The target is the HTH-type transcriptional repressor Sco4008 C-terminal domain-containing protein from Actinomycetes.

Target sequence: MDPTDLPGYAGRIHDYFAAQPEHFRLMTWGQLELAAPGVRPDDAIQRAAAHRIEQLRTAQETGHLDPAWDPLDVLVFVNQIAMSWANRPDLARTLSPEDHALHLAARRAAIVAAVQRLFPATP

Starting nanobody, numbered sequentially along the chain: QLQLVESGGGLVQAGGSLRLSCTASGSARAMGWFRQGPGKEREFVAVIFVSLGAIYYVDSVKGRFTISRDNAKNTLYLQMNSLKSEDTAVYYCAAESSGYSLDTYWGKGTRVTVSS

Predicted complex (target, then binder):
Amino acid sequence: MDPTDLPGYAGRIHDYFAAQPEHFRLMTWGQLELAAPGVRPDDAIQRAAAHRIEQLRTAQETGHLDPAWDPLDVLVFVNQIAMSWANRPDLARTLSPEDHALHLAARRAAIVAAVQRLFPATP
Amino acid sequence: QLQLVESGGGLVQAGGSLRLSCTASGSARAMGWFRQGPGKEREFVAVIFVSLGAIYYVDSVKGRFTISRDNAKNTLYLQMNSLKSEDTAVYYCAAESSGYSLDTYWGKGTRVTVSS
């Protein structure tokens, strides 16, 4: 994750799950298990989240990200926007790769534009 | 059903410029350009998401190609500058209509040949 280019990061997350929809399904299933009563997150997941939060705080401190945002909220909002269409296979329907390609490219452009409006990339 | 008619293809020298056009018979939510070079698979070139004006290019054309749209005419353009021999392809217009479906409609294509 490059916290100075959250729009670019969101586009790459979209591309990853478009190419690897089974990885999205596994991630979603793991999140449902962690929501169960008495279940604790794996240490590696907690360390990865903590690291991303520190990257966002550093970007706020160095003027690359608006410090008015809570960095956990930034992480959650950017990831949800980036995965918005991966979470709606019902709307995308199973199309041929040829017909699906425009949908994926158009939604990538929309996702990047949405994150750019919230968290503009900085030099 | 959305109908797409491309125009503007032709023969051009390397380093030259060409402008492609695509007119859609109705409203589109997104429009884009794809291309298929000799012996290659069709590849994505550029897209515009109509309502936001959000644009995305494949890396190989960034800084050389510009996608734009005339909303009043339902017409998509591709300005191609600094053309290279590897840009030789049949260029296809693609669109997603504004209806309930995400189905893609395709034009017949327009041929671009870049000579050295």

Every structure and every judgment of binding here comes from prediction, not measurement.

The model says that p.Glu96His with p.Leu102Val greatly weakens the interface. In the starting design, which serves as the template, binder Glu96 forms a salt bridge with target Arg107, and binder Leu102 rests against target Leu91, Ala92 and His103. The variant gives up both a negative charge and some hydrophobic reach. Either loss could matter, but the model cannot place this binder reliably, so its new contacts are unknown. The template is unchanged.

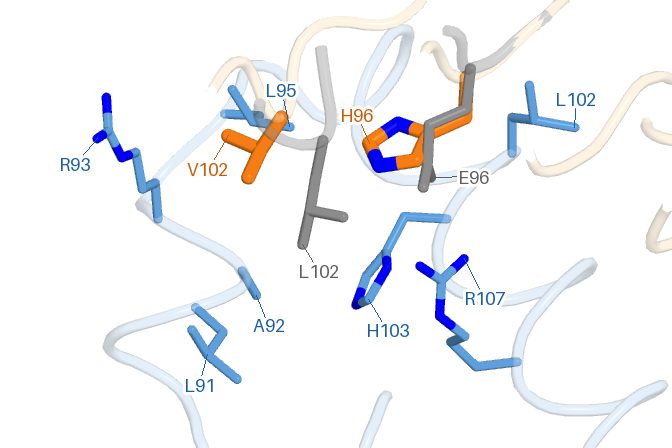
Mutations p.Leu102Val and p.Glu96His are laid onto the template's pose, with old side chains gray, new ones orange and target residues, including Leu91, His103 and Arg107, blue. Only one of the repeated predictions is pictured each time, with dashes for its possible hydrogen bonds; the discussion ignores those that don't recur across predictions.

After p.Tyr100Phe and p.Thr104Val, the predicted interface is plausibly more stable. Binder residue 100 makes no lasting contact in either form, while binder Val104 meets target Asp99 and Leu102, just as threonine does. Valine keeps the branched shape but trades a hydroxyl for a methyl, which may suit the neighboring leucine, although neither mutation can be credited alone. This variant becomes the template.

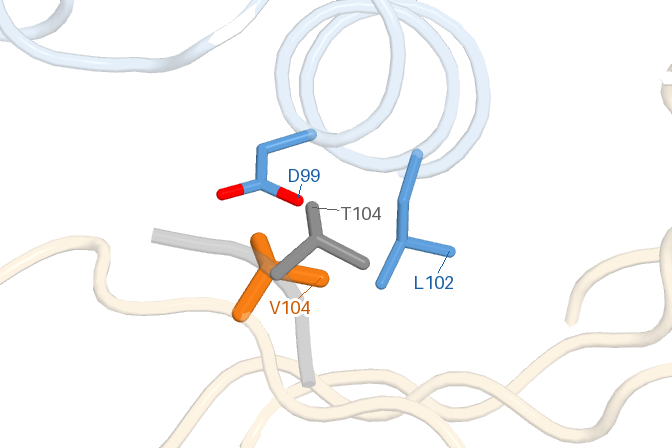
Mutation p.Thr104Val is shown beside target Asp99 and Leu102.

The mutant carrying p.Glu96Ile and p.Asp103Ser looks like a long step backward in the prediction. Isoleucine cannot form the salt bridge to target Arg107. Binder Asp103 has no consistent target contact to lose, though it might help shape its own loop. No dependable complex emerges to distinguish these effects, and the pair is set aside.

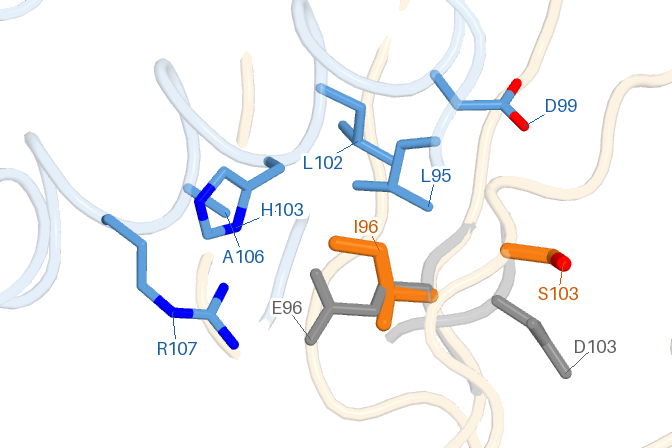
Mutations p.Glu96Ile and p.Asp103Ser are overlaid on the template's pose near target Leu102, His103 and Arg107.

Owing to p.Glu96Ile and p.Ser97Gly, the complex is predicted to weaken sharply. The charge pairing with target Arg107 is again removed, and the binder's position becomes uncertain. Binder Ser97 does not steadily touch the target, but glycine there could make the loop more flexible. The template stays, and the effect of isoleucine alone remains unknown.

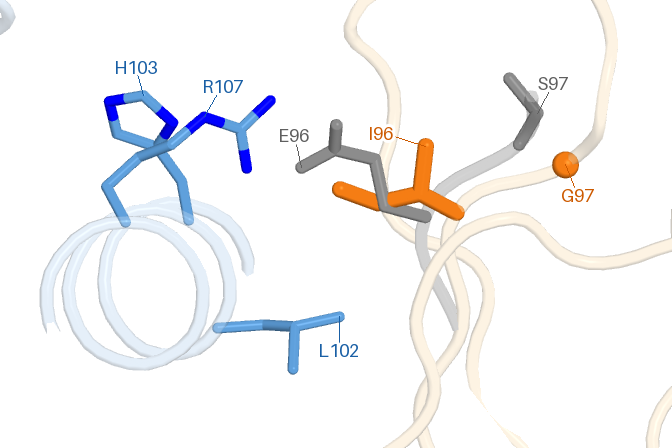
Mutations p.Glu96Ile and p.Ser97Gly are placed on the template's pose beside target Leu102, His103 and Arg107.

Summed up briefly, p.Val47Tyr with p.Ile55Val is predicted to be far worse. Binder Val47 sits against target Ala105 and Ala106, while binder Ile55 only grazes target Ala109. Alanines let a partner come close to a helix, so there may be too little room for a tyrosine ring. The variant yields no trustworthy arrangement in which to check this, and it is dropped.

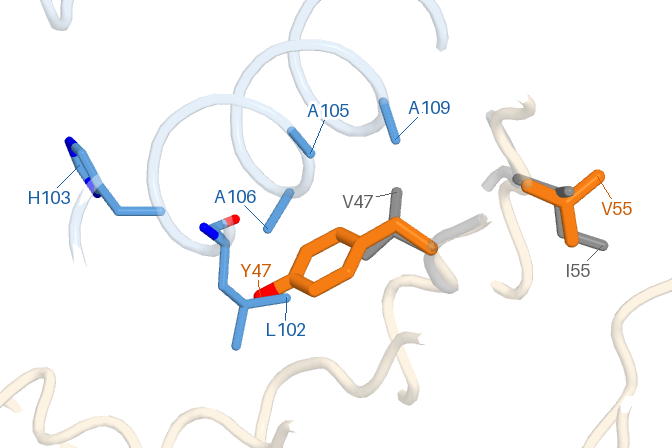
Mutations p.Val47Tyr and p.Ile55Val are superimposed on the template's pose near target Ala105, Ala106 and Ala109.

The binder is altered by p.Ala54Val and p.Leu102Met, and its predicted grip is thereby greatly loosened. In the template, binder Ala54 lies against target Ala109, and binder Leu102 nestles among target Leu91, Ala92, Leu95 and His103. Valine might crowd the first site, and flexible methionine might fit the second less snugly. The model settles on no clear binding mode, and neither mutation is kept.

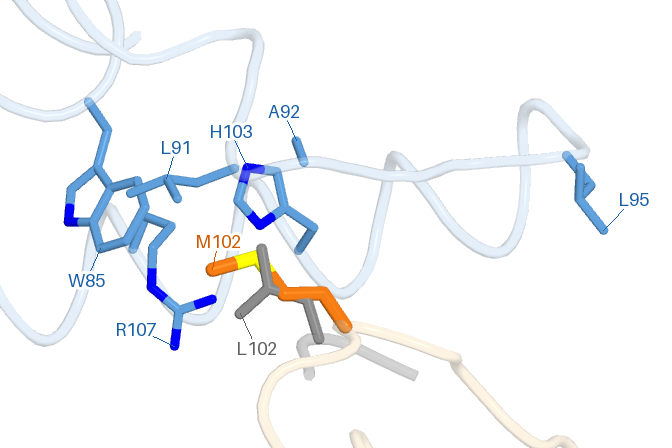
Mutation p.Leu102Met is shown with target Leu91, Ala92, Leu95 and His103.

According to the model, p.Glu96Phe with p.Val104Tyr severely weakens the interface. Aromatic rings replace both the partner of target Arg107 and the compact valine next to target Asp99 and Leu102. That much bulk may be hard to accommodate in one loop, though the variant's placement is too doubtful to show a clash. The template stands.

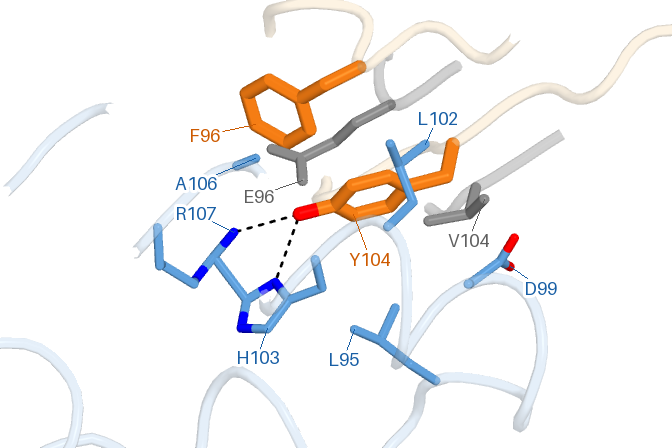
Mutations p.Val104Tyr and p.Glu96Phe appear with target Asp99, Leu102, His103 and Arg107.

With p.Leu52Ile and p.Glu96Tyr, the modelled interface is plausibly much less stable. Binder Leu52 contacts target Ala110 in the template, and isoleucine moves its branch closer to the backbone. Tyrosine puts a large neutral ring where glutamate pairs with target Arg107. Without a credible structure, the loss cannot be assigned to either mutation, and both are discarded.

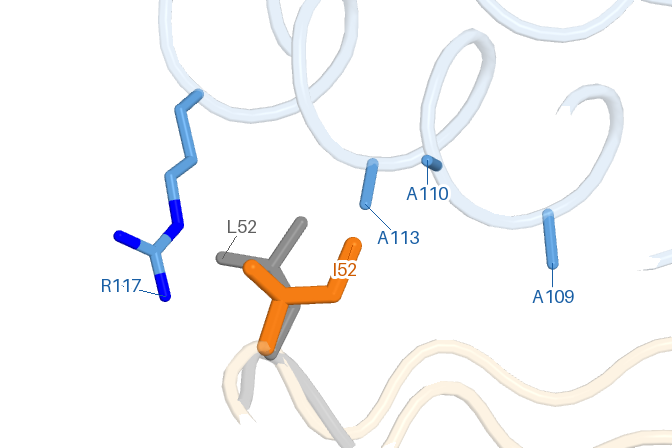
Mutation p.Leu52Ile is laid onto the template's pose near target Ala109, Ala110, Ala113 and Arg117.

The p.Tyr56Glu and p.Ala94Trp mutant looks like a major setback for predicted binding. Binder Tyr56 lies along target Arg108 and Ala109, and binder Ala94 just brushes target Leu102. Glutamate could in principle pair with the arginine, but it lacks the ring's broad surface, and tryptophan needs far more room than alanine. The new contacts cannot be established, and the template is retained.

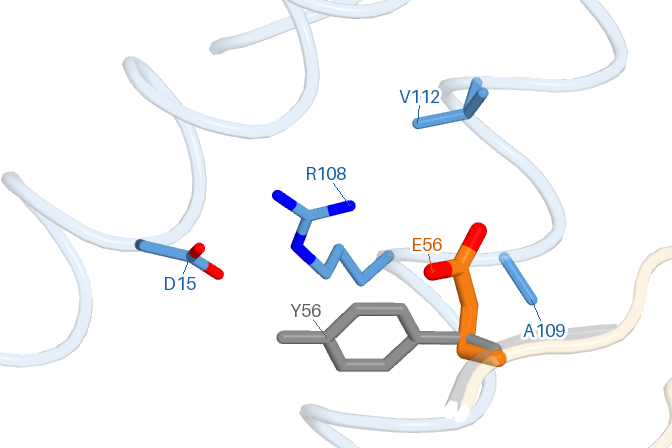
Mutation p.Tyr56Glu is overlaid on the template's pose beside target Asp15, Arg108, Ala109 and Val112.

Owing to p.Phe49Leu and p.Glu96Ile, the complex is predicted to strengthen. Binder Leu49 keeps phenylalanine's contacts with target Ala106 and Ala110 and adds Ala109. Binder Ile96 exchanges the salt bridge for packing against target Leu102 and His103. Elsewhere, binder Leu102 gains a backbone hydrogen bond to target His103, and binder Arg29 no longer lies near the like-charged target Arg107. Contacts are lost between binder Leu102 and target Ala92, and between binder Val104 and target Leu102.

Because Ile96 also appears in two much poorer variants, its value seems to depend on context. Perhaps the smaller residue at binder position 49 lets the helix settle where isoleucine can reach it. The pair is carried forward as the new template.

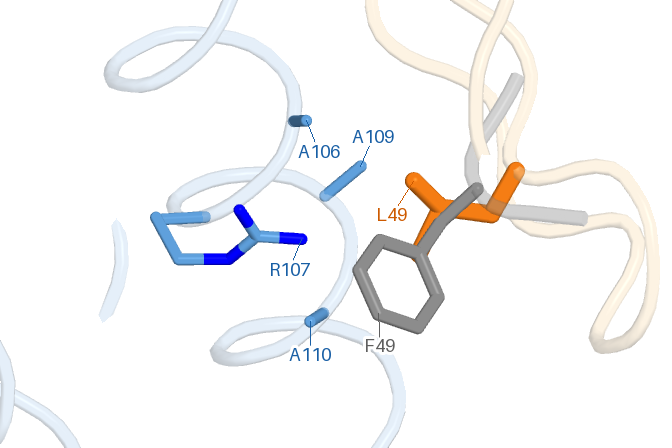
Mutation p.Phe49Leu is shown with target Ala106, Arg107, Ala109 and Ala110.

In a word, the predicted effect of p.Ser51Arg with p.Ile55Thr is neutral. Neither serine nor arginine at binder position 51 engages the target consistently, and binder Thr55 skims target Ala109 as lightly as isoleucine does. These positions appear peripheral enough to tolerate quite different chemistry. With nothing gained, the template remains as it is.

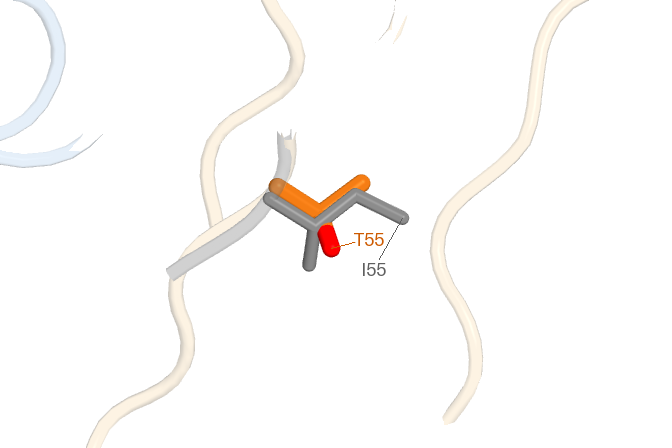
Mutation p.Ile55Thr is shown with no target residue close enough to be drawn.

Mutations p.Leu49Phe and p.Leu52Asp alter the binder, and its expected hold is thereby much loosened. Binder Leu49 covers target Ala106, Ala109 and Ala110 in the template, while binder Leu52 just reaches target Ala113 and Arg117. The variant has no well-defined position on the target, like the earlier ones that combine Phe49 with Ile96. This supports a link between those positions, although a charged aspartate at 52 could also be responsible. The variant is not kept.

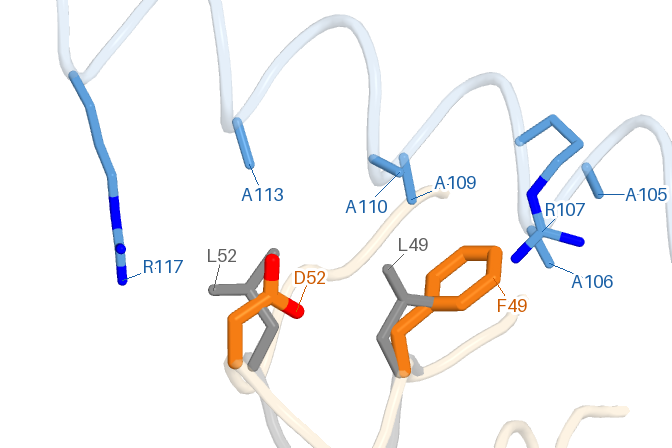
Mutations p.Leu49Phe and p.Leu52Asp are placed on the template's pose near target Ala106, Ala110, Ala113 and Arg117.

The model indicates that p.Ala94Phe with p.Val104Lys weakens the interface greatly. Binder Ala94 sits at the fringe of target Leu102, and binder Val104 leans on target Asp99. Lysine might seem a natural partner for that aspartate, but no reliable complex supports the pairing. Both large rings tried at binder position 94 accompany steep losses, which suggests limited space there. The template is unchanged.

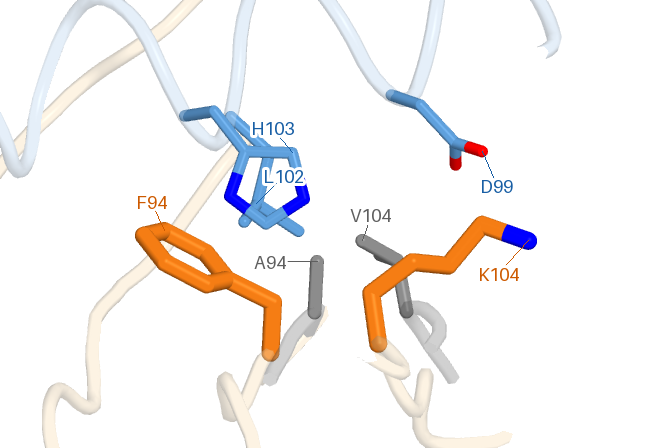
Mutations p.Val104Lys and p.Ala94Phe appear with target Asp99, Leu102 and His103.

After p.Gly32Phe and p.Leu102Trp, the computed interface is plausibly far less stable. Binder Phe32 presses against target Leu102 and Ala106, where glycine hardly reaches the leucine. Binder Trp102, however, only grazes target His103, losing leucine's packing on that residue and on Leu91, along with the backbone hydrogen bond. Binder Val47 also parts from target Ala106, and binder Trp106 loses its hydrogen bond to target Asp99, although binder Val104 regains target Leu102. The added bulk seems to disturb the wider fit, and the pair is rejected.

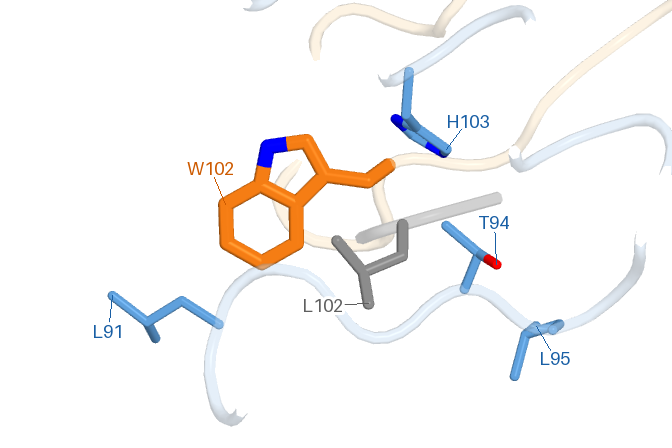
Mutation p.Leu102Trp is shown beside target Leu91, Thr94, Leu95 and His103.

The mutant with p.Leu52Arg and p.Tyr56Phe looks, in the model, like a large step backward. Binder Phe56 preserves tyrosine's contacts with target Arg108 and Ala109. Binder Arg52 comes up against target Arg117, which leucine scarcely touches, bringing two positive charges together. Repulsion is a reasonable explanation, though a cost from the missing hydroxyl cannot be excluded. The template stays.

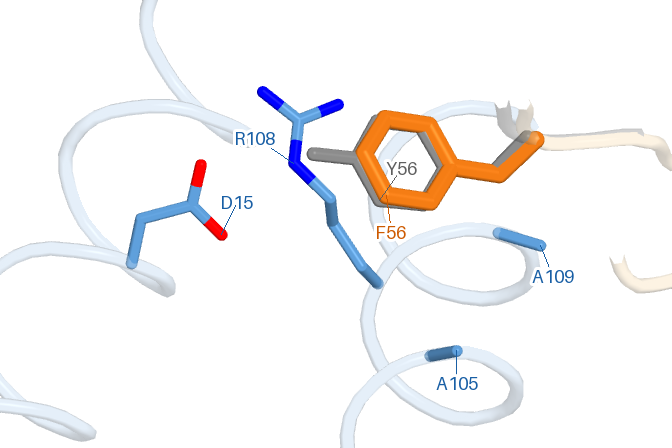
Mutation p.Tyr56Phe is shown with target Asp15, Ala105, Arg108 and Ala109.

As a result of p.Leu52Glu and p.Ile96Met, the modelled complex weakens. Binder Glu52 makes only glancing contact with target Ala110 and Arg117, so the opposite charge brings no salt bridge. Binder Met96 meets target Leu102 and His103 as isoleucine does, and binder Val104 recovers target Leu102. These contacts do not explain the decline. Neither mutation is adopted.

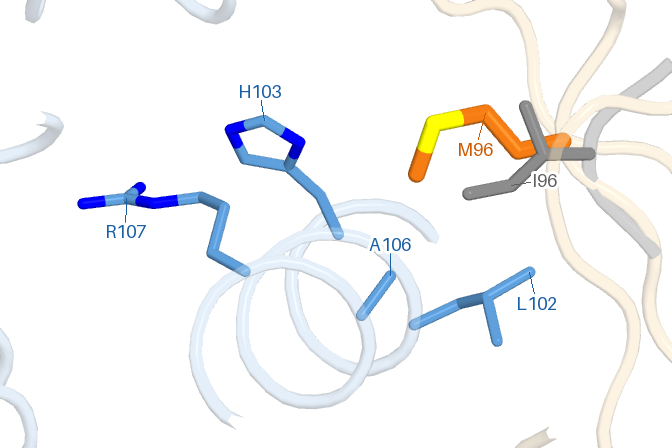
Mutation p.Ile96Met appears beside target Leu102, His103, Ala106 and Arg107.

The one-word prediction for p.Ala95Ser with p.Ile96Leu is worse. Binder residue 95 brushes target Leu102 in either form. Binder Leu96 keeps target His103 but loses target Leu102, which binder Val104 now contacts. Isoleucine's branch near the backbone may fill this site better, although the serine could contribute to the loss. The template is retained.

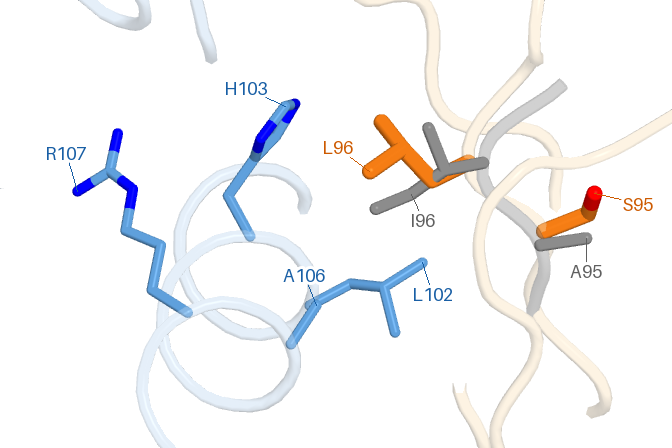
Mutations p.Ile96Leu and p.Ala95Ser are shown with target Leu102, His103, Ala106 and Arg107.

The binder is changed by p.Ala30Leu and p.Val47Leu, and its computed grip is thereby loosened a great deal. Binder Leu30 reaches target Leu102, whereas alanine only skims target Ala106, and binder Leu47 keeps valine's contacts with target Ala105 and Ala106. Binder Tyr56 and Val104 gain target Ala105 and Leu102, respectively, but binder Ala54 separates from target Ala109. The larger side chains may shift the binder along the helix, so that new contacts need not mean a better fit. This variant is set aside.

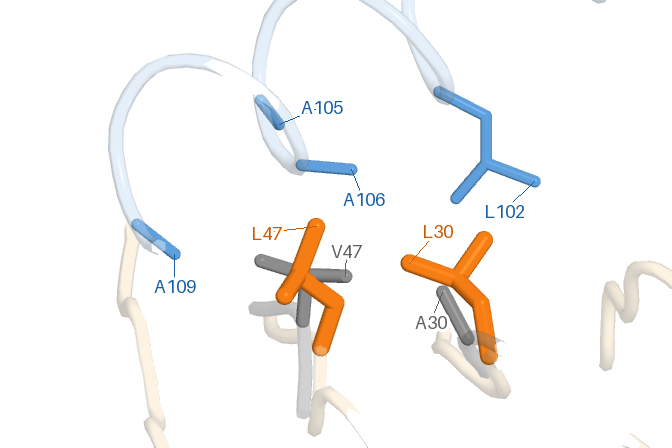
Mutations p.Val47Leu and p.Ala30Leu appear with target Leu102, Ala105, Ala106 and Ala109.

The best design overall carries p.Phe49Leu, p.Glu96Ile, p.Tyr100Phe and p.Thr104Val. It is predicted to bind far better than the starting nanobody, with moderate confidence in the modelled interface.

Final sequence: QLQLVESGGGLVQAGGSLRLSCTASGSARAMGWFRQGPGKEREFVAVILVSLGAIYYVDSVKGRFTISRDNAKNTLYLQMNSLKSEDTAVYYCAAISSGFSLDVYWGKGTRVTVSS

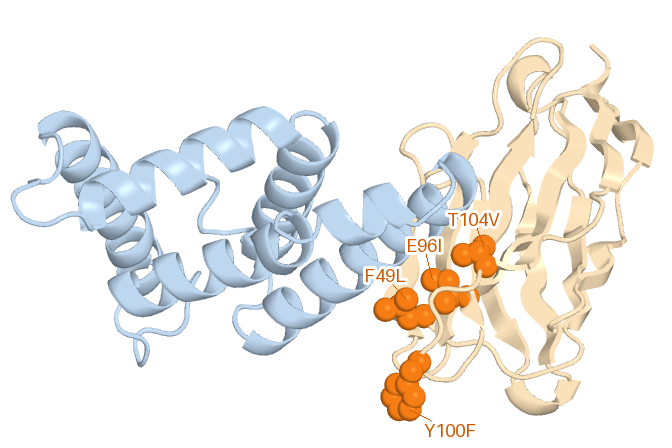
The whole final complex is shown with the target pale blue, the binder pale orange and the side chains that differ from the start as orange spheres.

The predictions favor a close, largely hydrophobic fit along the target's alanine-rich helix. Binder Phe34 covers target Ala101 and Leu102, binder Phe44 meets target Ala105, and binder Tyr56 lies along target Arg108 and Ala109. Alongside these rings, the small or medium aliphatic side chains of binder Val47, Leu49 and Ala54 match the surface formed by target Ala105, Ala106, Ala109 and Ala110.

At binder position 96, the predictions favor isoleucine against target Leu102 and His103 when Leu49 accompanies it. They also favor leucine at binder position 102, against target Leu91 and His103, and a compact valine at 104, beside target Asp99. Binder Trp106 completes the interface by contacting target Glu98 and hydrogen bonding to Asp99.

The changes to avoid, on these predictions, are extra bulk at binder positions 30, 32, 47, 54, 94 and 104, replacement of binder Leu102 or Tyr56, and charge of either sign at position 52. Since every mutation comes with a partner, these preferences are inferred from combinations and are less certain for any single residue.